Interviewer: The target is the pentacotripeptide-repeat region of a PRORP domain-containing protein from fabids: MPCLIRFNKKMDNMKVHPDEITYNTLMQGYCREGKVEEARKLLDEMKRRGIKPDHISYNTIISGYSKRGDMKDAFRVRDEMMTTGFDPTILTYNALIQGLCKNREGEHAEELLKEMVSKGITPDDSTYLSIIEAMEKVDDLEENVDK

The starting design is a 75-residue minibinder: SDDAEEQWERYKAVFKNASLAKKVLKAVKKNSDDEDVIKEVIARILNLMDAAVDGEISEEELKEQLEKLKAEFEQ

Folding the sequences together gives this model.
């Protein structure tokens, strides 16, 4: 309740500085509403204010783009994540694989799964659930027969 | 390691059969509104996939067990 009150406190703007938890919470909210571009603007604002994004920041935006099937932007944010010194995590791979599966890019999803394994990131139940959730796209991996 | 290729083949087999796992889940959700039943079936699917990745069951056995599980809810 104090965090919510602080955000609604219009008269005390100069004394309240959002921190990384605040930005991550707002980004997650925008992504749940499908407003990934607004969440992206918050990531940029976070950087502009000198608040360092973390794994949660990047994975939130990557997941947002992936859920919309906007894989070009999802991978671009993944590349930004890496450029700033954060290696992809299982959450990163799960989000990208899920998005690729939804987009009927099953071969690319398989390649990414192989990459995560080769890097020592072991697929687990969360990985399998992400794939299952996206499944109609994964049918294209081995037995995509359009008849 | 010497087993790296075998390990990848087991992950690949699980990935190839994820669409059948979704069909099982769809069948359960179509025939039950009970969240506890749905969670139990998800756990059974995940246990089968883990067993296949660990080499405890073959891909063929994975497919058979998923089909049996699907059939439990289609009748």
């Amino acid at each position: 309740m104090p965090c919510l009150i602080r955000f609604n406190k219009k008269m005390d703007n100069m004394k309240v500085h959002p921190d990384e938890i605040t930005y991550n919470t707002l980004m997650q909210g925008y992504c749940r509403e499908g407003k990934v571009e607004e969440a992206r603007k918050l990531l940029d604002e976070m950087k502009r204010r000198g608040i360092k994004p973390d794994h949660i920041s990047y994975n939130t935006i990557i997941s947002g783009y992936s859920k919309r099937g906007d894989m070009k932007d999802a991978f671009r944010v993944r590349d930004e994540m890496m450029t700033t010194g954060f290696d992809p995590t299982i959450l990163t791979y799960n989000a990208l694989i899920q998005g690729l599966c939804k987009n009927r890019e099953g071969e690319h999803a398989e390649e990414l799964l192989k990459e995560m394994v080769s890097k020592g990131i072991t697929p687990d139940d969360s990985t399998y659930l992400s794939i299952i959730e996206a499944m109609e796209k994964v049918d294209d991996l081995e037995e995509n027969v359009d008849k | 390691s010497d087993d790296a290729e075998e390990q990848w083949e087991r992950y690949k087999a699980v990935f190839k059969n994820a669409s059948l796992a979704k069909k099982v889940l769809k069948a359960v959700k179509k025939n039950s509104d009970d969240e506890d039943v749905i969670k139990e079936v998800i756990a059974r699917i995940l246990n089968l996939m883990d067993a296949a990745v660990d080499g405890e069951i073959s891909e063929e056995e994975l497919k058979e067990q998923l089909e049996k599980l699907k059939a439990e809810f289609e009748q």

Where do they meet?

Designer: The binder's first two helices lie against a largely hydrophobic target surface that includes Leu113, Tyr128, Ile131, Ile132 and Met135, with acidic Glu110 and Asp125 alongside. All structures and outcomes here are computed, not measured. Each variant is compared with the template, the best design so far.

Interviewer: The first variant has A18V and K22R, in binder helix 1, where both old residues rest on target Met135. Where does it land?

Designer: Far below the template in predicted binding, with no reliable pose. Valine may crowd alanine's spot, but either change could be responsible.

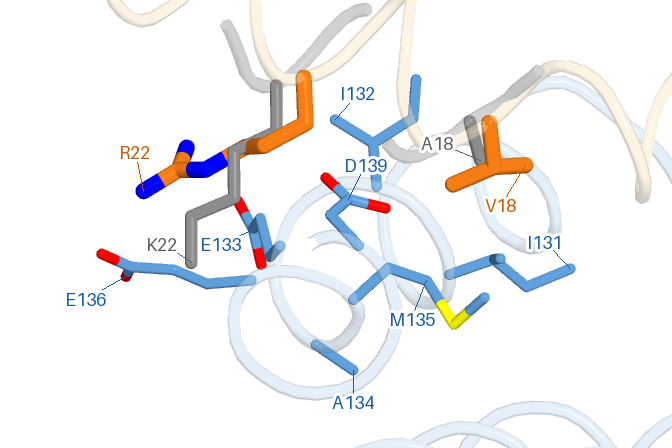
K22R and A18V near target Ile131, Ile132, Met135 and Glu136, with old side chains gray, new ones orange and target residues blue. In every panel, a dashed line is a polar contact in that particular model; the text counts only contacts that most of the models share.

Interviewer: Y11Q replaces a ring against target Val117 and Pro123, and M49L, in helix 2, a methionine against target Tyr128 and Ile132. Up, down or flat?

Designer: Predicted binding is sharply down, and the placement is uncertain. Glutamine offers less hydrophobic surface, and leucine has less reach; either might matter.

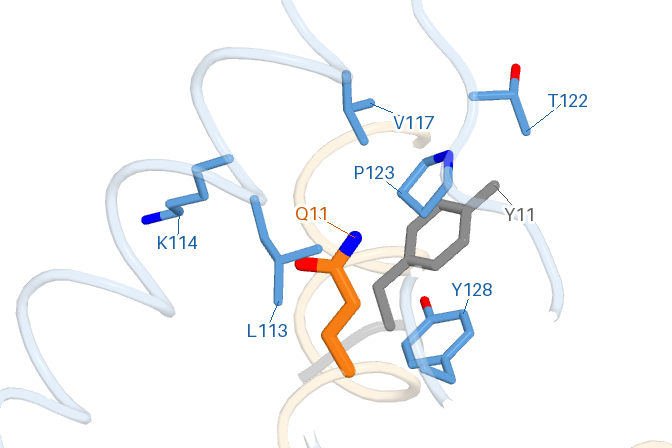
Y11Q with target Leu113, Val117 and Pro123.

Interviewer: Rate K16R with A18V. Binder Lys16 has no steady contact, while Ala18 touches target Met135.

Designer: The pair hurts badly in the prediction, leaving no dependable pose. A18V has now featured in both setbacks involving position 18, making valine the suspect.

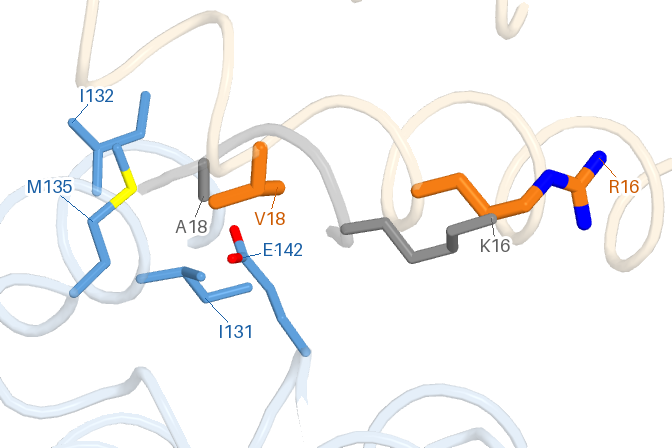
A18V and K16R with target Ile131, Ile132, Met135 and Glu142.

Interviewer: Now K16R accompanies K22L, replacing the lysine on target Met135. More or less avid binding?

Designer: Much less, the prediction suggests, and no pose is convincing. Leucine keeps a hydrocarbon surface but loses a positive charge that may suit this acidic stretch of the target.

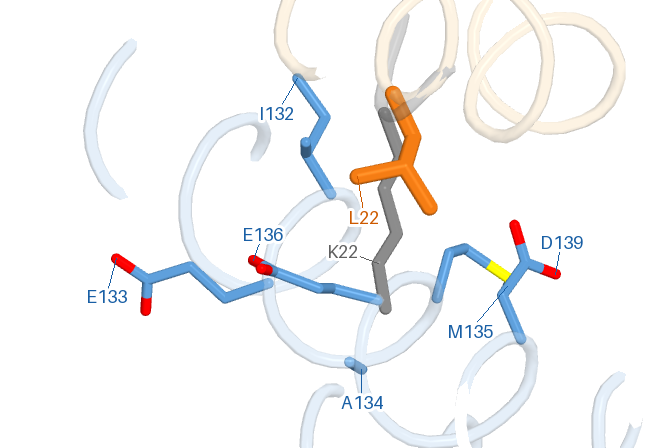
K22L with target Glu133, Met135, Glu136 and Asp139.

Interviewer: A21V alters a contact with target Ile132, and L46R one with target Asp125 and Leu129. Do they weaken or strengthen the association?

Designer: They are predicted to weaken it greatly, with no trustworthy arrangement. Arginine could pair with aspartate in principle, but it may disrupt leucine's packing, or valine may be too bulky.

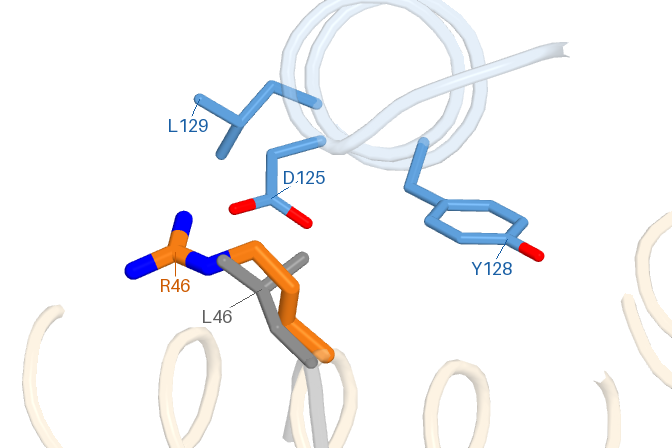
L46R with target Asp125, Tyr128 and Leu129.

Interviewer: Binder Trp8 lies on target Glu110, Leu113 and Lys114, and Tyr11 on target Val117 and Pro123. Where does W8F with Y11R stand?

Designer: Far behind in predicted binding, without a credible pose. Shrinking one aromatic and swapping the other for a charge probably sacrifices hydrophobic coverage.

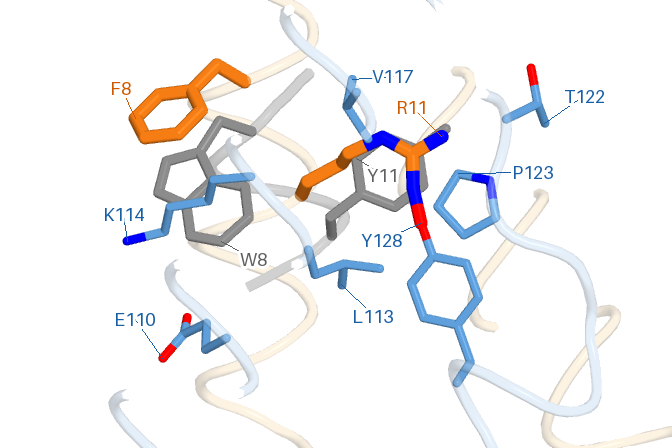
Y11R and W8F with target Glu110, Leu113, Val117 and Pro123.

Interviewer: Next come F15M and A18K. Binder Phe15 nestles among target Cys101, Ala109, Glu110, Leu113 and Ile131, and Ala18 meets Met135. Where does this land?

Designer: On par, as modelled. Met15 only grazes target Ile131 and Met135, while Lys18 rests on Met135. The binder shifts: Tyr11 loses its contacts and Trp8 leaves target Leu113, but Ala4 reaches target Val117, and Gln7 meets target Pro123 and makes a backbone hydrogen bond with Tyr128. Those gains may offset the losses. The template stays.

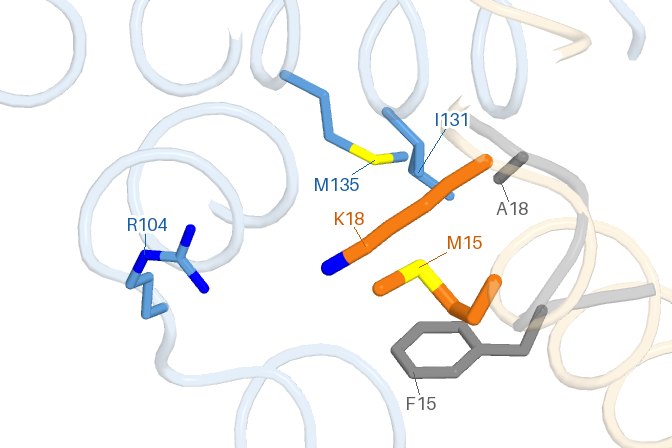
F15M and A18K with target Arg104, Ile131 and Met135, the old binder laid onto the new pose.

Interviewer: K16L changes a lysine without steady contacts, and M49P the methionine on target Tyr128 and Ile132. Up, down or flat?

Designer: Steeply down in the prediction, with no settled pose. Proline lacks the backbone NH a helix needs, so it plausibly distorts binder helix 2.

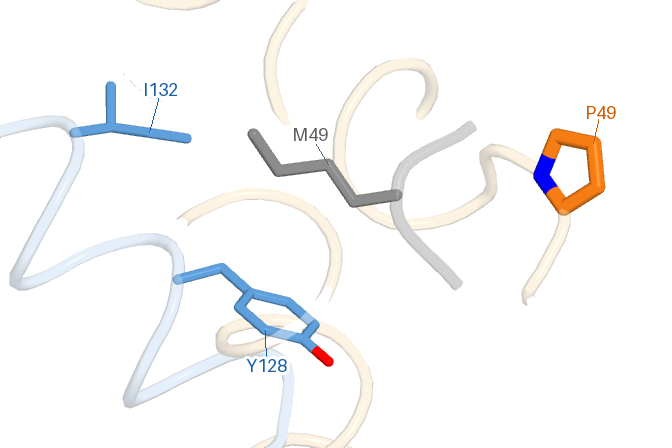
M49P with target Tyr128 and Ile132, the variant laid onto the template's pose.

Interviewer: Rate K22L with S58T. Binder Lys22 touches target Met135; Ser58, in a loop, has no steady contact.

Designer: It hurts predicted binding severely, and the pose is unreliable. K22L has fared badly with different partners, suggesting that the lysine matters.

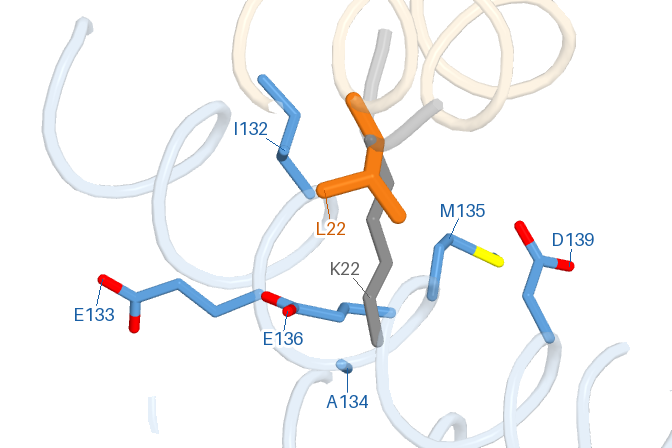
K22L with target Ile132, Met135 and Glu136.

Interviewer: Binder Ala21 sits against target Ile132, which Ile45 just brushes. Is binding more or less avid after A21L and I45V?

Designer: Less, the model suggests. Leu21 still meets target Ile132, but Val45 has no steady contact. The binder moves, and Gln7 gains target Pro123 and hydrogen bonds to Tyr128, while Tyr11 loses its contacts and Lys12 its packing on target Glu110. The larger leucine may push helix 1 aside.

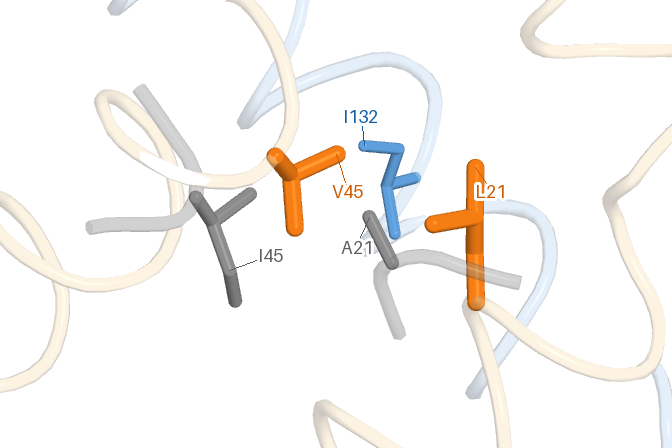
A21L and I45V with target Ile132.

Interviewer: A4E and K16R change helix 1 residues that have no steady target contact. Do they weaken or strengthen the association?

Designer: They strengthen it in the prediction, so this becomes the template. Neither new residue holds a contact, though binder Ala18 gains target Ile132. The contacts don't really explain the improvement. It does suggest that K16R's partners drove its earlier setbacks.

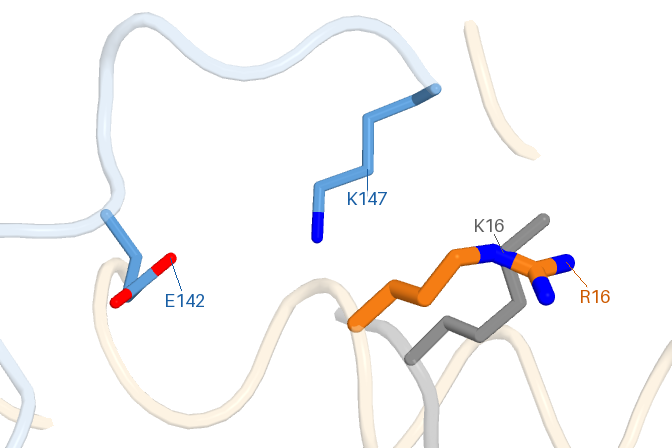
K16R with target Glu142 and Lys147.

Interviewer: Binder Ala18 now touches target Ile131, Ile132 and Met135, while Glu60, in helix 3, has no steady partner. Where does A18I with E60A stand?

Designer: Far behind, by prediction, with no reliable pose. Like valine, isoleucine branches at its beta carbon, next to the backbone, where room may be scarce.

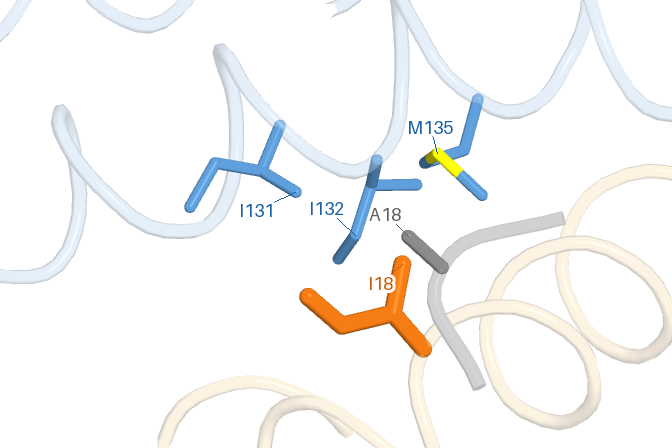
A18I with target Ile131, Ile132 and Met135.

Interviewer: And where does A18I, at that same patch, land with K12R, which replaces a lysine lying on target Glu110?

Designer: Far below in predicted binding, again without a clear placement. Arginine preserves the charge, so isoleucine seems the likelier cause.

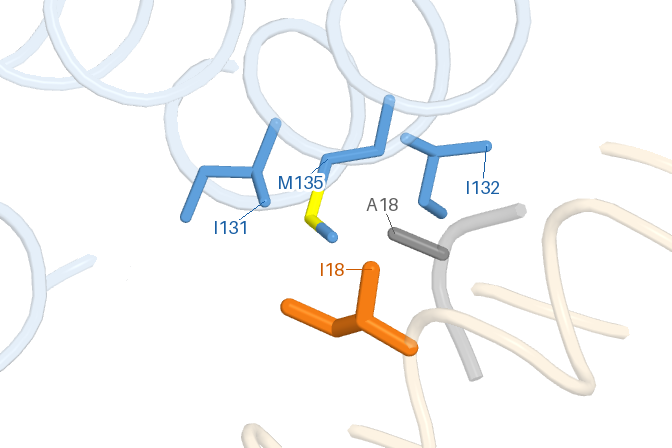
A18I beside target Ile131, Ile132 and Met135.

Interviewer: A18T changes that alanine again, and V53A shortens a helix 2 valine on target Tyr128. Up, down or flat?

Designer: Predicted binding is down a long way. Thr18 keeps target Ile131 and Ile132 but loses Met135, Ala53 hardly reaches target Tyr128, and Phe15 loses target Ala109 and Glu110. Threonine, branched and polar, may unseat helix 1, though the thinner packing at 53 could contribute.

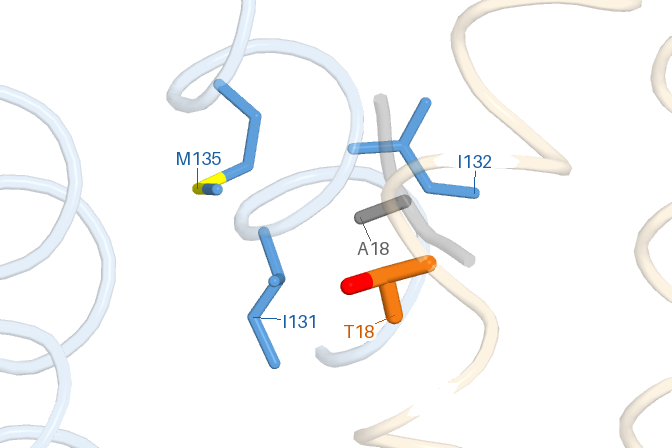
A18T with target Ile131, Ile132 and Met135.

Interviewer: Rate Y11M with K26N. Binder Tyr11 now covers target Leu113, Val117 and Pro123, and Lys26 skims target Glu136.

Designer: It hurts heavily, as computed. Met11 loses target Val117, and Asn26 has no steady contact. Binder Glu4 gains target Val117 and Arg10 gains Tyr128, but Ala18 loses target Ile131 and Met49 loses Ile132. Removing either the ring or the charge could be to blame.

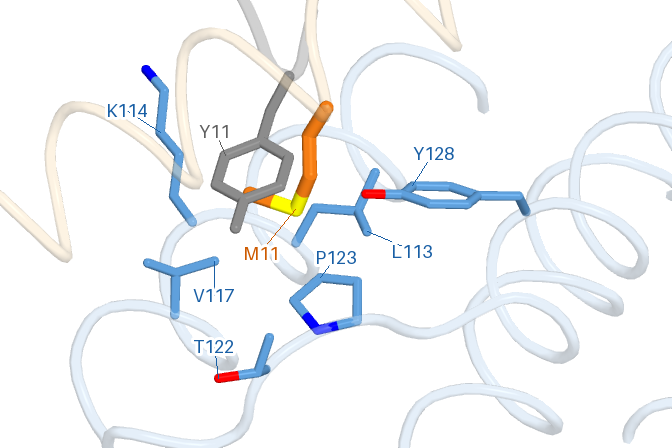
Y11M with target Leu113, Val117 and Pro123.

Interviewer: I42L and D50N are in helix 2, where Ile42 has no steady contact and Asp50 sits near target Asp125. More or less avid?

Designer: More avid, the prediction indicates, and this becomes the template. Leu42 reaches target Leu129, Asn50 hydrogen-bonds to target Asp125, and Ser19 rests on target Met135. Replacing a like-charge repulsion with a hydrogen bond probably helps, as may the added packing, but their shares can't be separated.

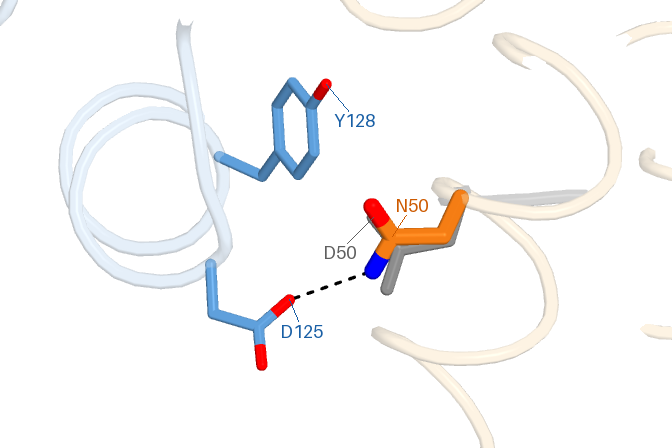
D50N with target Asp125 and Tyr128.

Interviewer: On that template, A18I replaces the alanine against target Ile131, Ile132 and Met135, and E61Q a helix 3 residue without steady contacts. Weaker or stronger?

Designer: Far weaker in the prediction, with no dependable pose. Isoleucine at 18 has fared badly with every partner, consistent with a cramped site.

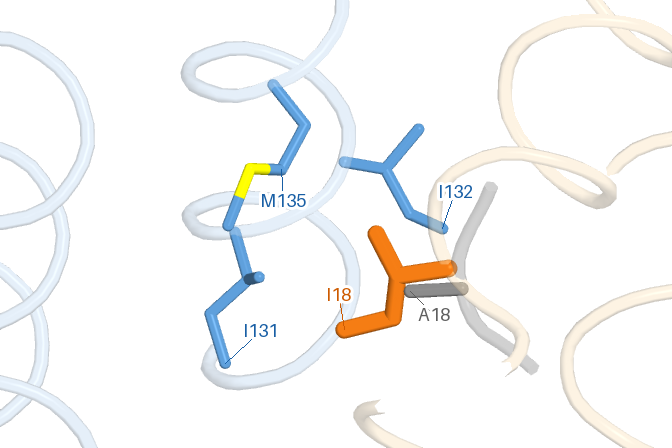
A18I next to target Ile131, Ile132 and Met135.

Interviewer: Which design is best overall?

Designer: The one carrying A4E, K16R, I42L and D50N. It is predicted to bind far better than the start, with a confidently modelled interface: SDDEEEQWERYKAVFRNASLAKKVLKAVKKNSDDEDVIKEVLARILNLMNAAVDGEISEEELKEQLEKLKAEFEQ

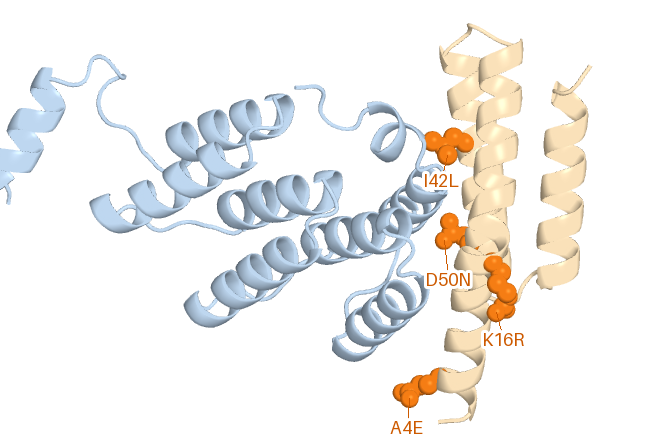
The final complex, target pale blue and binder pale orange, with side chains that differ from the start as orange spheres.

Interviewer: What does this target want from a binder?

Designer: Changes always came in pairs, so single-position preferences are inferences. The predictions favor aromatics on binder helix 1: Trp8 over target Leu113, Tyr11 over Val117 and Pro123, and Phe15 between Cys101 and Ile131, although methionine at 15 held level in a shifted pose. They favor small alanines at 18 and 21, against target Ile132. They also favor keeping Lys22, which finally hydrogen-bonds to the backbone of target Glu133, and Lys26, which forms a salt bridge with target Glu136.

On helix 2, they favor hydrophobic Leu42, Leu46, Met49 and Val53 along the target's stretch from Asp125 to Ile132, with a neutral hydrogen-bonding residue at 50 facing Asp125.

They disfavor an acid at 50, proline within helix 2, losing the ring at 11, and, most consistently, beta-branched residues at 18. Lysine was tolerated there alongside F15M, so branching may matter more than size.